# Fitting a minibinder to a nucleotide hydrolase

An isoleucine set in a glycine-rich loop marks this site on a eumetazoan protein, putative 2'-deoxynucleoside 5'-phosphate N-hydrolase 1. The structures and binding effects below may be believable, but all are computed and none is measured.

Target sequence: MSFKIYFAGSIRGGRQDAALYERIIKQLQQYGHVFTEHVGNPDLEKGEVDTTDKQIHDRDMNWMQESDVLVAECTQPSLGVGYEIGQAFALNKKILCLFRPDSGKSLSAMIRGAENGTSFVVKDYKEGDIPDLLKNFFSNL

Starting binder, 66 residues: NLTDKEVEDLLDEMVDADKEAEEARQNGDRKAQKKAESRFKSAKSKLKKAARNGSKKAALYLFLFR

This is the structural model for those sequences.
């Protein structure tokens, strides 16, 4: 059982968020291919590190269309992550949203209110919960 | 070749510069805004170079910063 996984998360919180996402992505790789890491150099091979906003958007939406599931870390507020969640929802993808309640932030009602327990799952978590959360989520796909 | 720590430092520099540029823009301080934008571009350019040289960490950061 190997899924195609789109990961979304804002690193505008800096290295601590980035390190957390790296650890989550490593665990996601037990369940399938995560688009970010294994596709990570086509832009560099083509010089696409200087890509336009349109090229970035279209690339990422093509990956979204290919994906089976979106896993989003939603703690750091981000228009981009919100947009990705909305697109995954419209495409009928399976969605797992992860939120750290100890962050002092709140998660938008637009995301929390979409939770349905099956195709759109929202979980408040601490990092130690991640292995079991992922196991439960992917077991029910 | 940059170490993982140096790549992490570049991410923090890029994030800090982005925040400073936004604060300067909100305050109408065009000089501070241009300085912060220059810092952002410099950090991003170094991350791009690290990614081209094989840093998966840098490539992921560039991908997620969109």

Each mutant is built on, and compared with, the best design so far, called the incumbent. Edits always belong to the binder.

## Mutant 1

Problem: What do Leu60→Gly and Phe63→Val do in helix 3?

Solution: They are expected to reduce affinity sharply. Leu60 normally rests on target Glu22, Ile25 and Thr36, and Phe63 on target Thr36, Arg59 and Trp63. The mutant has no reliable pose, probably because so much hydrophobic surface is removed.

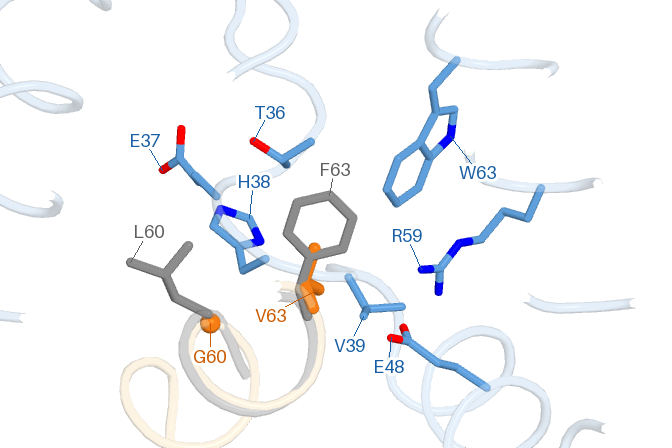
Phe63→Val and Leu60→Gly near target Thr36, Arg59 and Trp63, with old side chains gray, new ones orange and target residues blue. In every panel, a dashed line is a polar contact in that particular model; the description keeps to bonds found in a majority of the models.

## Mutant 2

Problem: How do Leu11→Pro (helix 1), Ala59→Ile (helix 3) and Phe65→Tyr (terminal loop) fare?

Solution: A weaker binder is expected. Pro11 still touches target Ile11 and Ile59 reaches target Glu37, but binder Glu8 loses its salt bridge to target Arg15, and Tyr65 lacks Phe65's backbone hydrogen bond to target Arg12. Proline may distort the helix, though it is not tested alone.

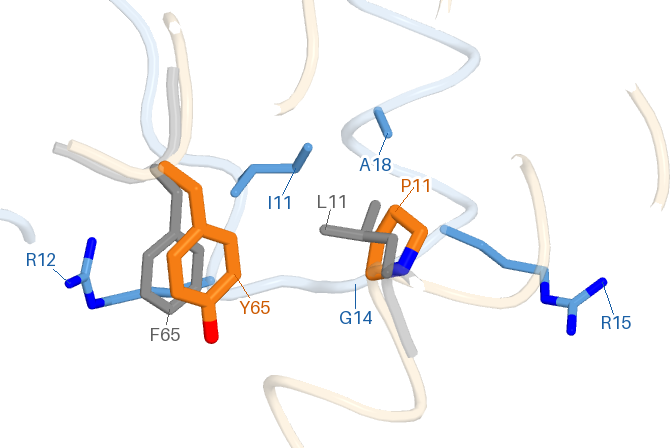
Leu11→Pro and Phe65→Tyr beside target Ile11, Arg12 and Arg15.

## Mutant 3

Problem: What follows from Asp9→Ala, Asn53→Gln and Ala59→Gly, one in each helix?

Solution: Affinity is expected to stay about level, so the incumbent stands. Ala9 gives up a salt bridge to target Arg15, which appears dispensable here. Binder positions 53 and 59 have little contact to lose.

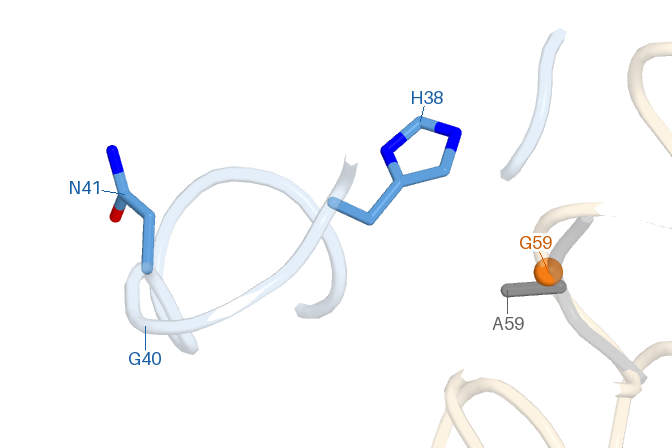
Ala59→Gly near target His38, Gly40 and Asn41.

## Mutant 4

Problem: What does Lys bring to the binder's last position, in the edit Arg66→Lys?

Solution: It is expected to enhance affinity, and this mutant becomes the incumbent. Lysine keeps the salt bridges to target Asp60 and Glu84 and the hydrogen bond to target Tyr6. Its smaller charged tip no longer sits close to target Arg59, which probably relieves repulsion.

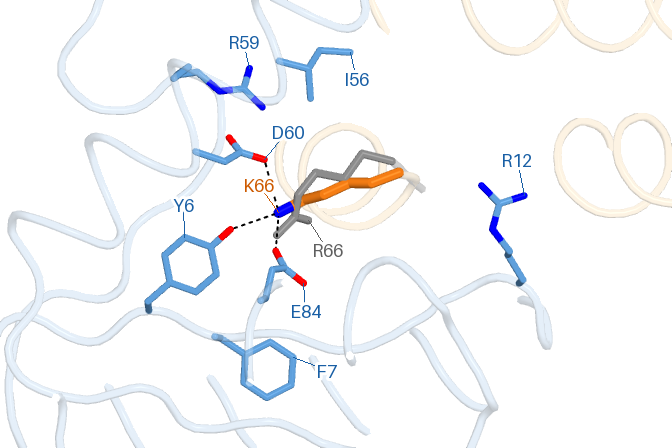
Arg66→Lys among target Tyr6, Arg59, Asp60 and Glu84.

## Mutant 5

Problem: How do Leu11→Lys in helix 1, with Lys57→Arg and Phe63→His in helix 3, compare?

Solution: This mutant is expected to be a weaker binder. Arg57 preserves the salt bridge to target Glu22, but His63 leaves target Thr36, Asp60 and Trp63. Lys11 still touches target Ile11, while binder Glu8 and Asp9 lose their bridges to target Arg15. Either loss could be responsible.

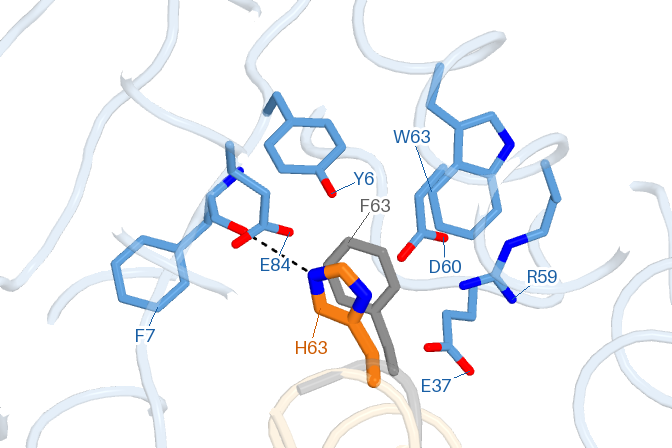
Phe63→His near target Tyr6, Phe7 and Trp63.

## Mutant 6

Problem: What happens with Tyr61→Phe in helix 3 and Phe65→Trp in the terminal loop?

Solution: The pair is expected to enhance affinity, and both edits carry forward. Phe61 forfeits a hydrogen bond to target Glu22 but now touches target Ile11 as well as Ala18. Trp65 lays a larger ring against target Ile11 and Arg12, and binder Leu64 gains a backbone hydrogen bond with that isoleucine. Better burial of the target's loop may explain the result.

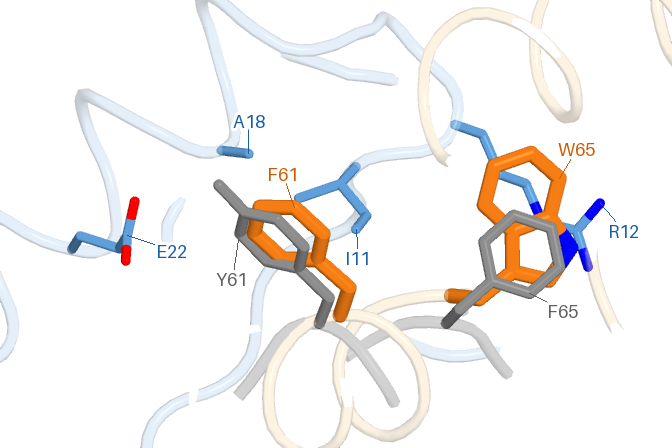
Tyr61→Phe and Phe65→Trp around target Ile11, Arg12, Ala18 and Glu22.

## Mutant 7

Problem: What comes of Glu8→Tyr (helix 1), Ala51→Leu (helix 2) and Ala59→Gly (helix 3)?

Solution: A stronger binder is expected, and all three edits join the incumbent. Tyr8 trades a salt bridge with target Arg15 for packing against target Arg15 and Ala19, plus hydrogen bonds to target Glu22 and the Ala19 backbone. Leu51 newly reaches target Gly40, while Gly59 only grazes the target. The added coverage probably helps, but no edit is isolated.

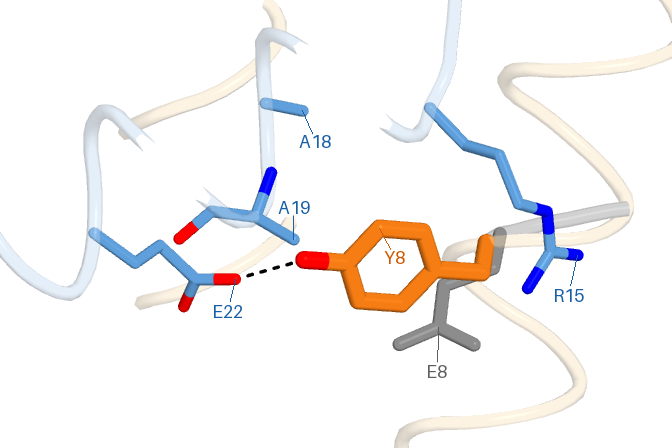
Glu8→Tyr beside target Arg15, Ala19 and Glu22.

## Mutant 8

Problem: What is the effect of Val15→Ile in helix 1, with terminal Trp65→Phe and Lys66→His?

Solution: Together they are expected to reduce affinity greatly. Ile15 and Phe65 keep their predecessors' partners. His66, shorter and mostly uncharged, replaces the salt bridges to target Asp60 and Glu84 with a hydrogen bond to Glu84. Lost charge pairing is a likely contributor.

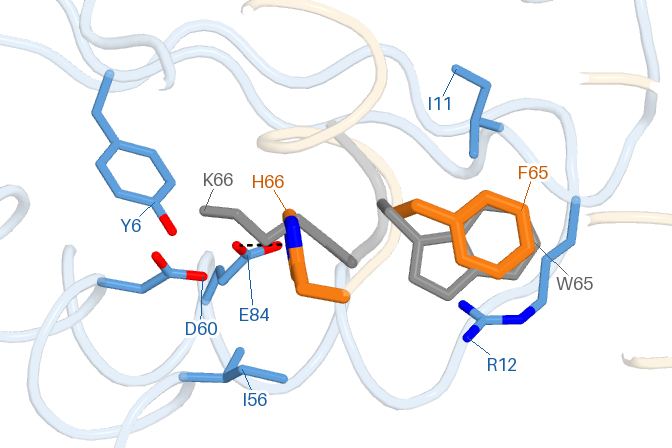
Lys66→His and Trp65→Phe near target Arg12, Asp60 and Glu84, with the old binder laid onto the new pose.

## Mutant 9

Problem: What does Asp12→Ile do in helix 1?

Solution: A much weaker binder is expected. Isoleucine touches target Arg15 but cannot replace aspartate's salt bridge, and binder Leu11 loses contact with that arginine. The acid seems to hold Arg15 in place.

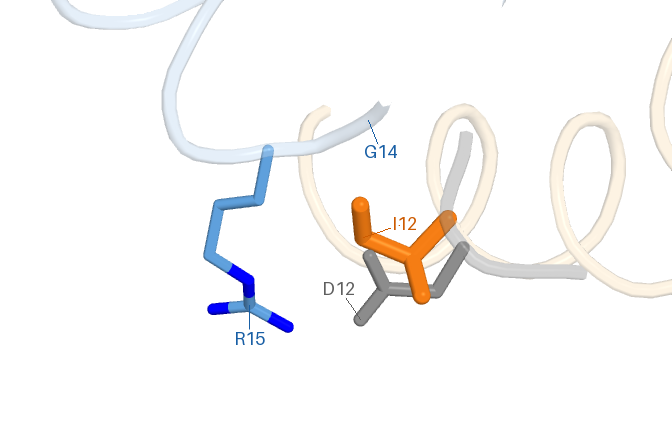
Asp12→Ile beside target Gly14 and Arg15.

## Mutant 10

Problem: How do Asp12→Gln (helix 1), Phe61→His (helix 3) and Trp65→Tyr (terminal loop) perform?

Solution: They are expected to reduce affinity severely. No dependable pose emerges, so the new contacts are unknown. Glutamine removes the charge facing target Arg15, and both rings covering target Ile11 become more polar, so several causes are possible.

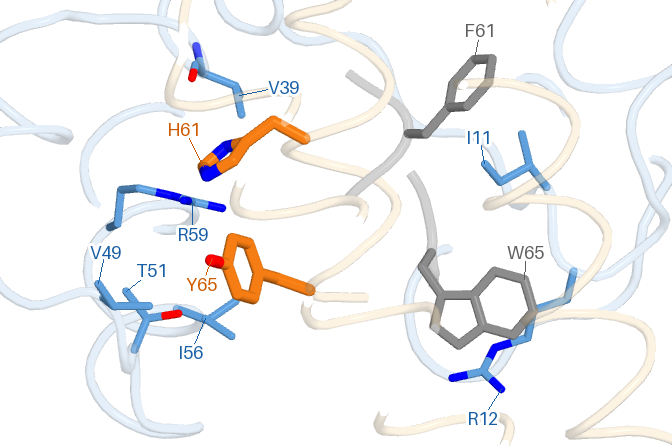
Trp65→Tyr and Phe61→His near target Ile11 and Arg12, with the mutant laid onto the earlier design's pose.

## Mutant 11

Problem: What results from Asp9→Glu (helix 1), Gly54→His (before helix 3) and Phe63→Tyr (helix 3)?

Solution: The mutant is expected to be a far weaker binder. Glu9 loses the bridge to target Arg15, and His54 finds no steady partner. Tyr63 keeps target Thr36, Val39 and Trp63 but leaves target Tyr6 and Asp60. Since mutant 3 tolerates losing that bridge, the other edits are likelier causes.

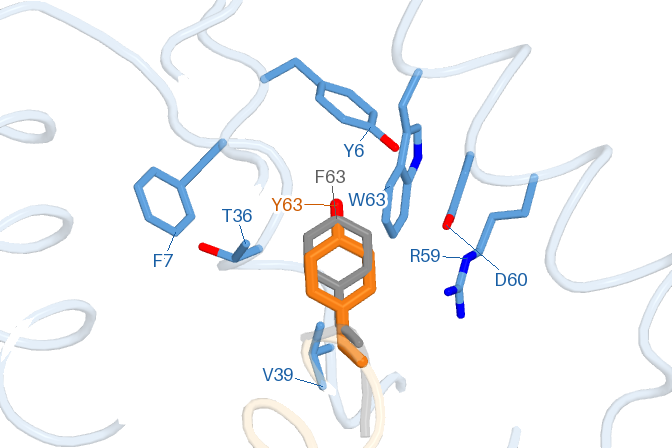
Phe63→Tyr among target Tyr6, Thr36, Val39, Asp60 and Trp63.

## Mutant 12

Problem: What does Leu64→Phe do at the end of helix 3?

Solution: It is expected to reduce affinity. The ring retains leucine's contacts with target Phe7, Ile11 and Tyr21 and reaches further, to target Ile25 and Thr36 among others. However, binder Leu60 loses target Ile25, and binder Lys66 loses packing against target Gly80 and Glu84. The extra bulk seems to displace its neighbors.

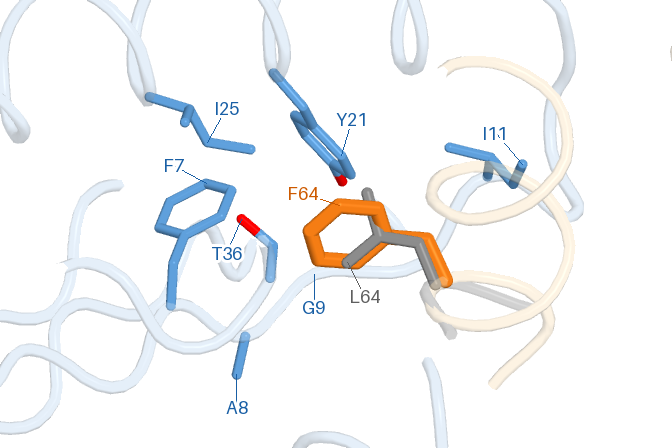
Leu64→Phe among target Phe7, Ile11, Tyr21 and Ile25.

## Mutant 13

Problem: How does Lys66→Arg fare at the terminus of the present incumbent?

Solution: This edit is expected to reduce affinity steeply. Arginine still bridges target Asp60 and Glu84, but again approaches the positive target Arg59. Backbone hydrogen bonds from binder position 66 to target Ser78 and from binder Leu64 to target Ile11 disappear. As in mutant 4, lysine appears to fit better.

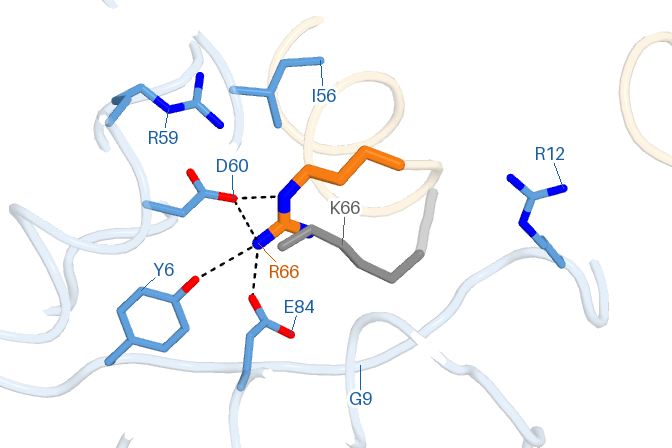
Lys66→Arg among target Tyr6, Arg59, Asp60 and Glu84.

## Mutant 14

Problem: What do Val15→His in helix 1 and Lys57→Ile in helix 3 produce?

Solution: The expected result is a weaker binder. His15 keeps valine's contact with target Gly14 and adds a hydrogen bond to the backbone of target Arg12. Ile57 touches target Glu22 without lysine's salt bridge, a loss that may outweigh the gain.

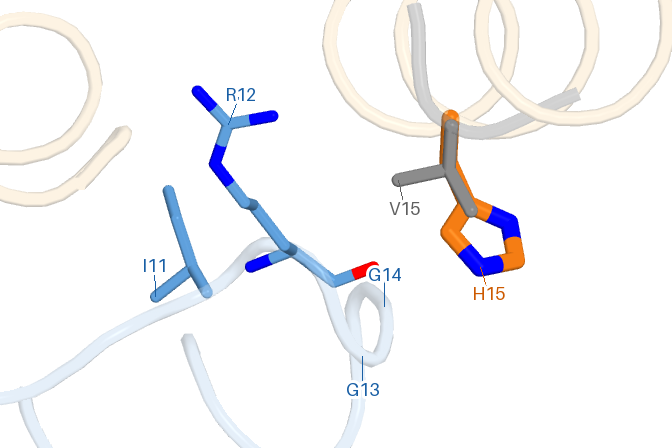
Val15→His beside target Arg12, Gly13 and Gly14.

## Mutant 15

Problem: What does Leu51→Val do in helix 2?

Solution: Affinity is expected to be essentially unchanged, and Leu51 stays. Valine touches target Glu45 instead of Gly40, suggesting that this edge of the interface accepts either side chain.

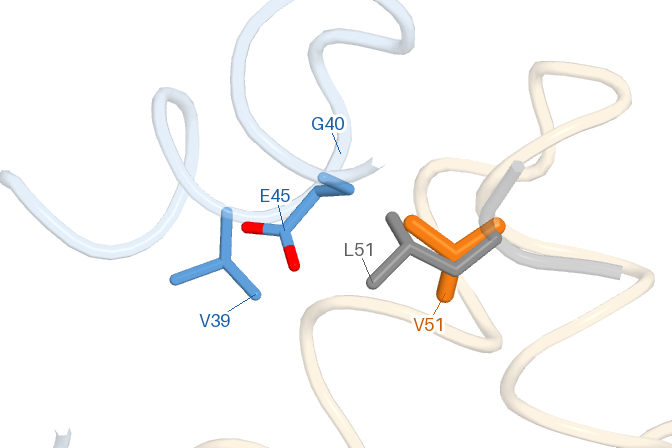
Leu51→Val near target Val39, Gly40 and Glu45.

## Mutant 16

Problem: What follows from Gly54→Asp in the loop before helix 3?

Solution: The edit is expected to reduce affinity. Glycine only brushes target Glu45, whereas aspartate meets the nonpolar target Val39. Binder Tyr8 also loses its hydrogen bond to target Ala19. The turn may need glycine's backbone freedom, which would fit His54 in mutant 11 too.

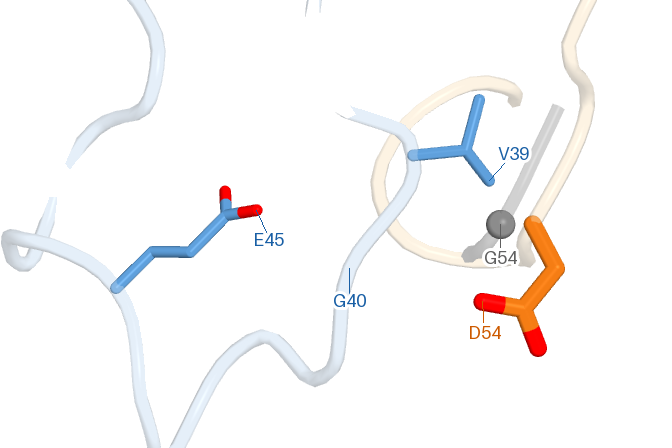
Gly54→Asp near target Val39, Gly40 and Glu45.

## Mutant 17

Problem: How do Leu11→Phe in helix 1 and Leu60→Met in helix 3 compare?

Solution: A substantially weaker binder is expected. Phe11 spreads from target Ile11 and Arg15 onto Gly14 and Ala18, while Met60 loses target Thr36. Binder Asp18 also loses its salt bridge to target Arg12. Crowding may contribute, but the edits cannot be separated.

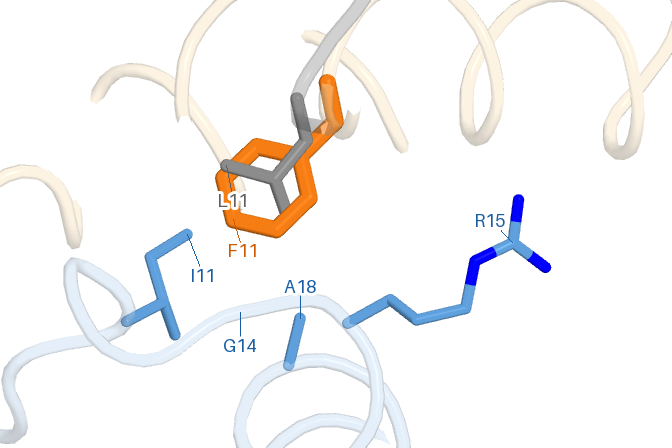
Leu11→Phe among target Ile11, Gly14, Arg15 and Ala18.

## What the target wants

The best design is mutant 7, which carries Glu8→Tyr, Ala51→Leu, Ala59→Gly, Tyr61→Phe, Phe65→Trp and Arg66→Lys. It has a confidently predicted interface and is expected to be a far stronger binder than the start.

Final sequence: NLTDKEVYDLLDEMVDADKEAEEARQNGDRKAQKKAESRFKSAKSKLKKALRNGSKKAGLFLFLWK

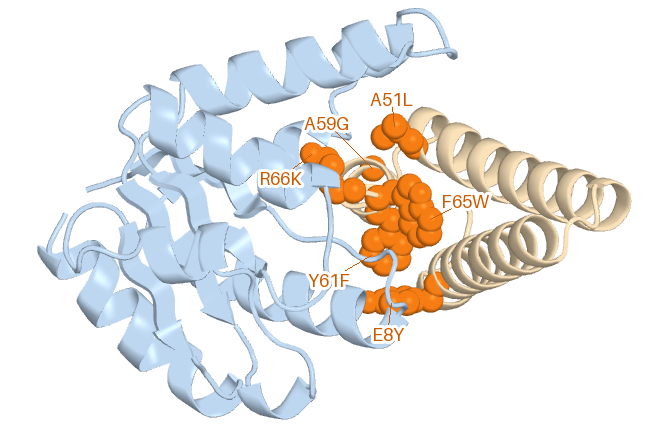
The final complex, with the target pale blue, the binder pale orange and side chains that differ from the start as orange spheres.

The predictions favor hydrophobic cover for target Ile11, supplied by binder Leu11, Phe61, Leu64 and Trp65. Binder Leu60 and Phe63 extend that surface across target Ile25, Thr36 and Trp63, and binder Tyr8 adds packing and hydrogen bonds around target Ala19 and Glu22.

They also favor well-placed charges. The clearest cases are binder Lys66 against target Asp60 and Glu84, and binder Asp12 against target Arg15. Support for binder Lys57 against target Glu22 comes only from combined edits. Binder positions 9 and 51 appear more forgiving.

The predictions argue against arginine at binder position 66, a nonpolar residue at 12, phenylalanine at 64 and replacing the glycine at 54. Combined edits also caution against shrinking positions 60 and 63 or making the aromatic rings more polar. Touching more of this target helps only when the surrounding fit survives.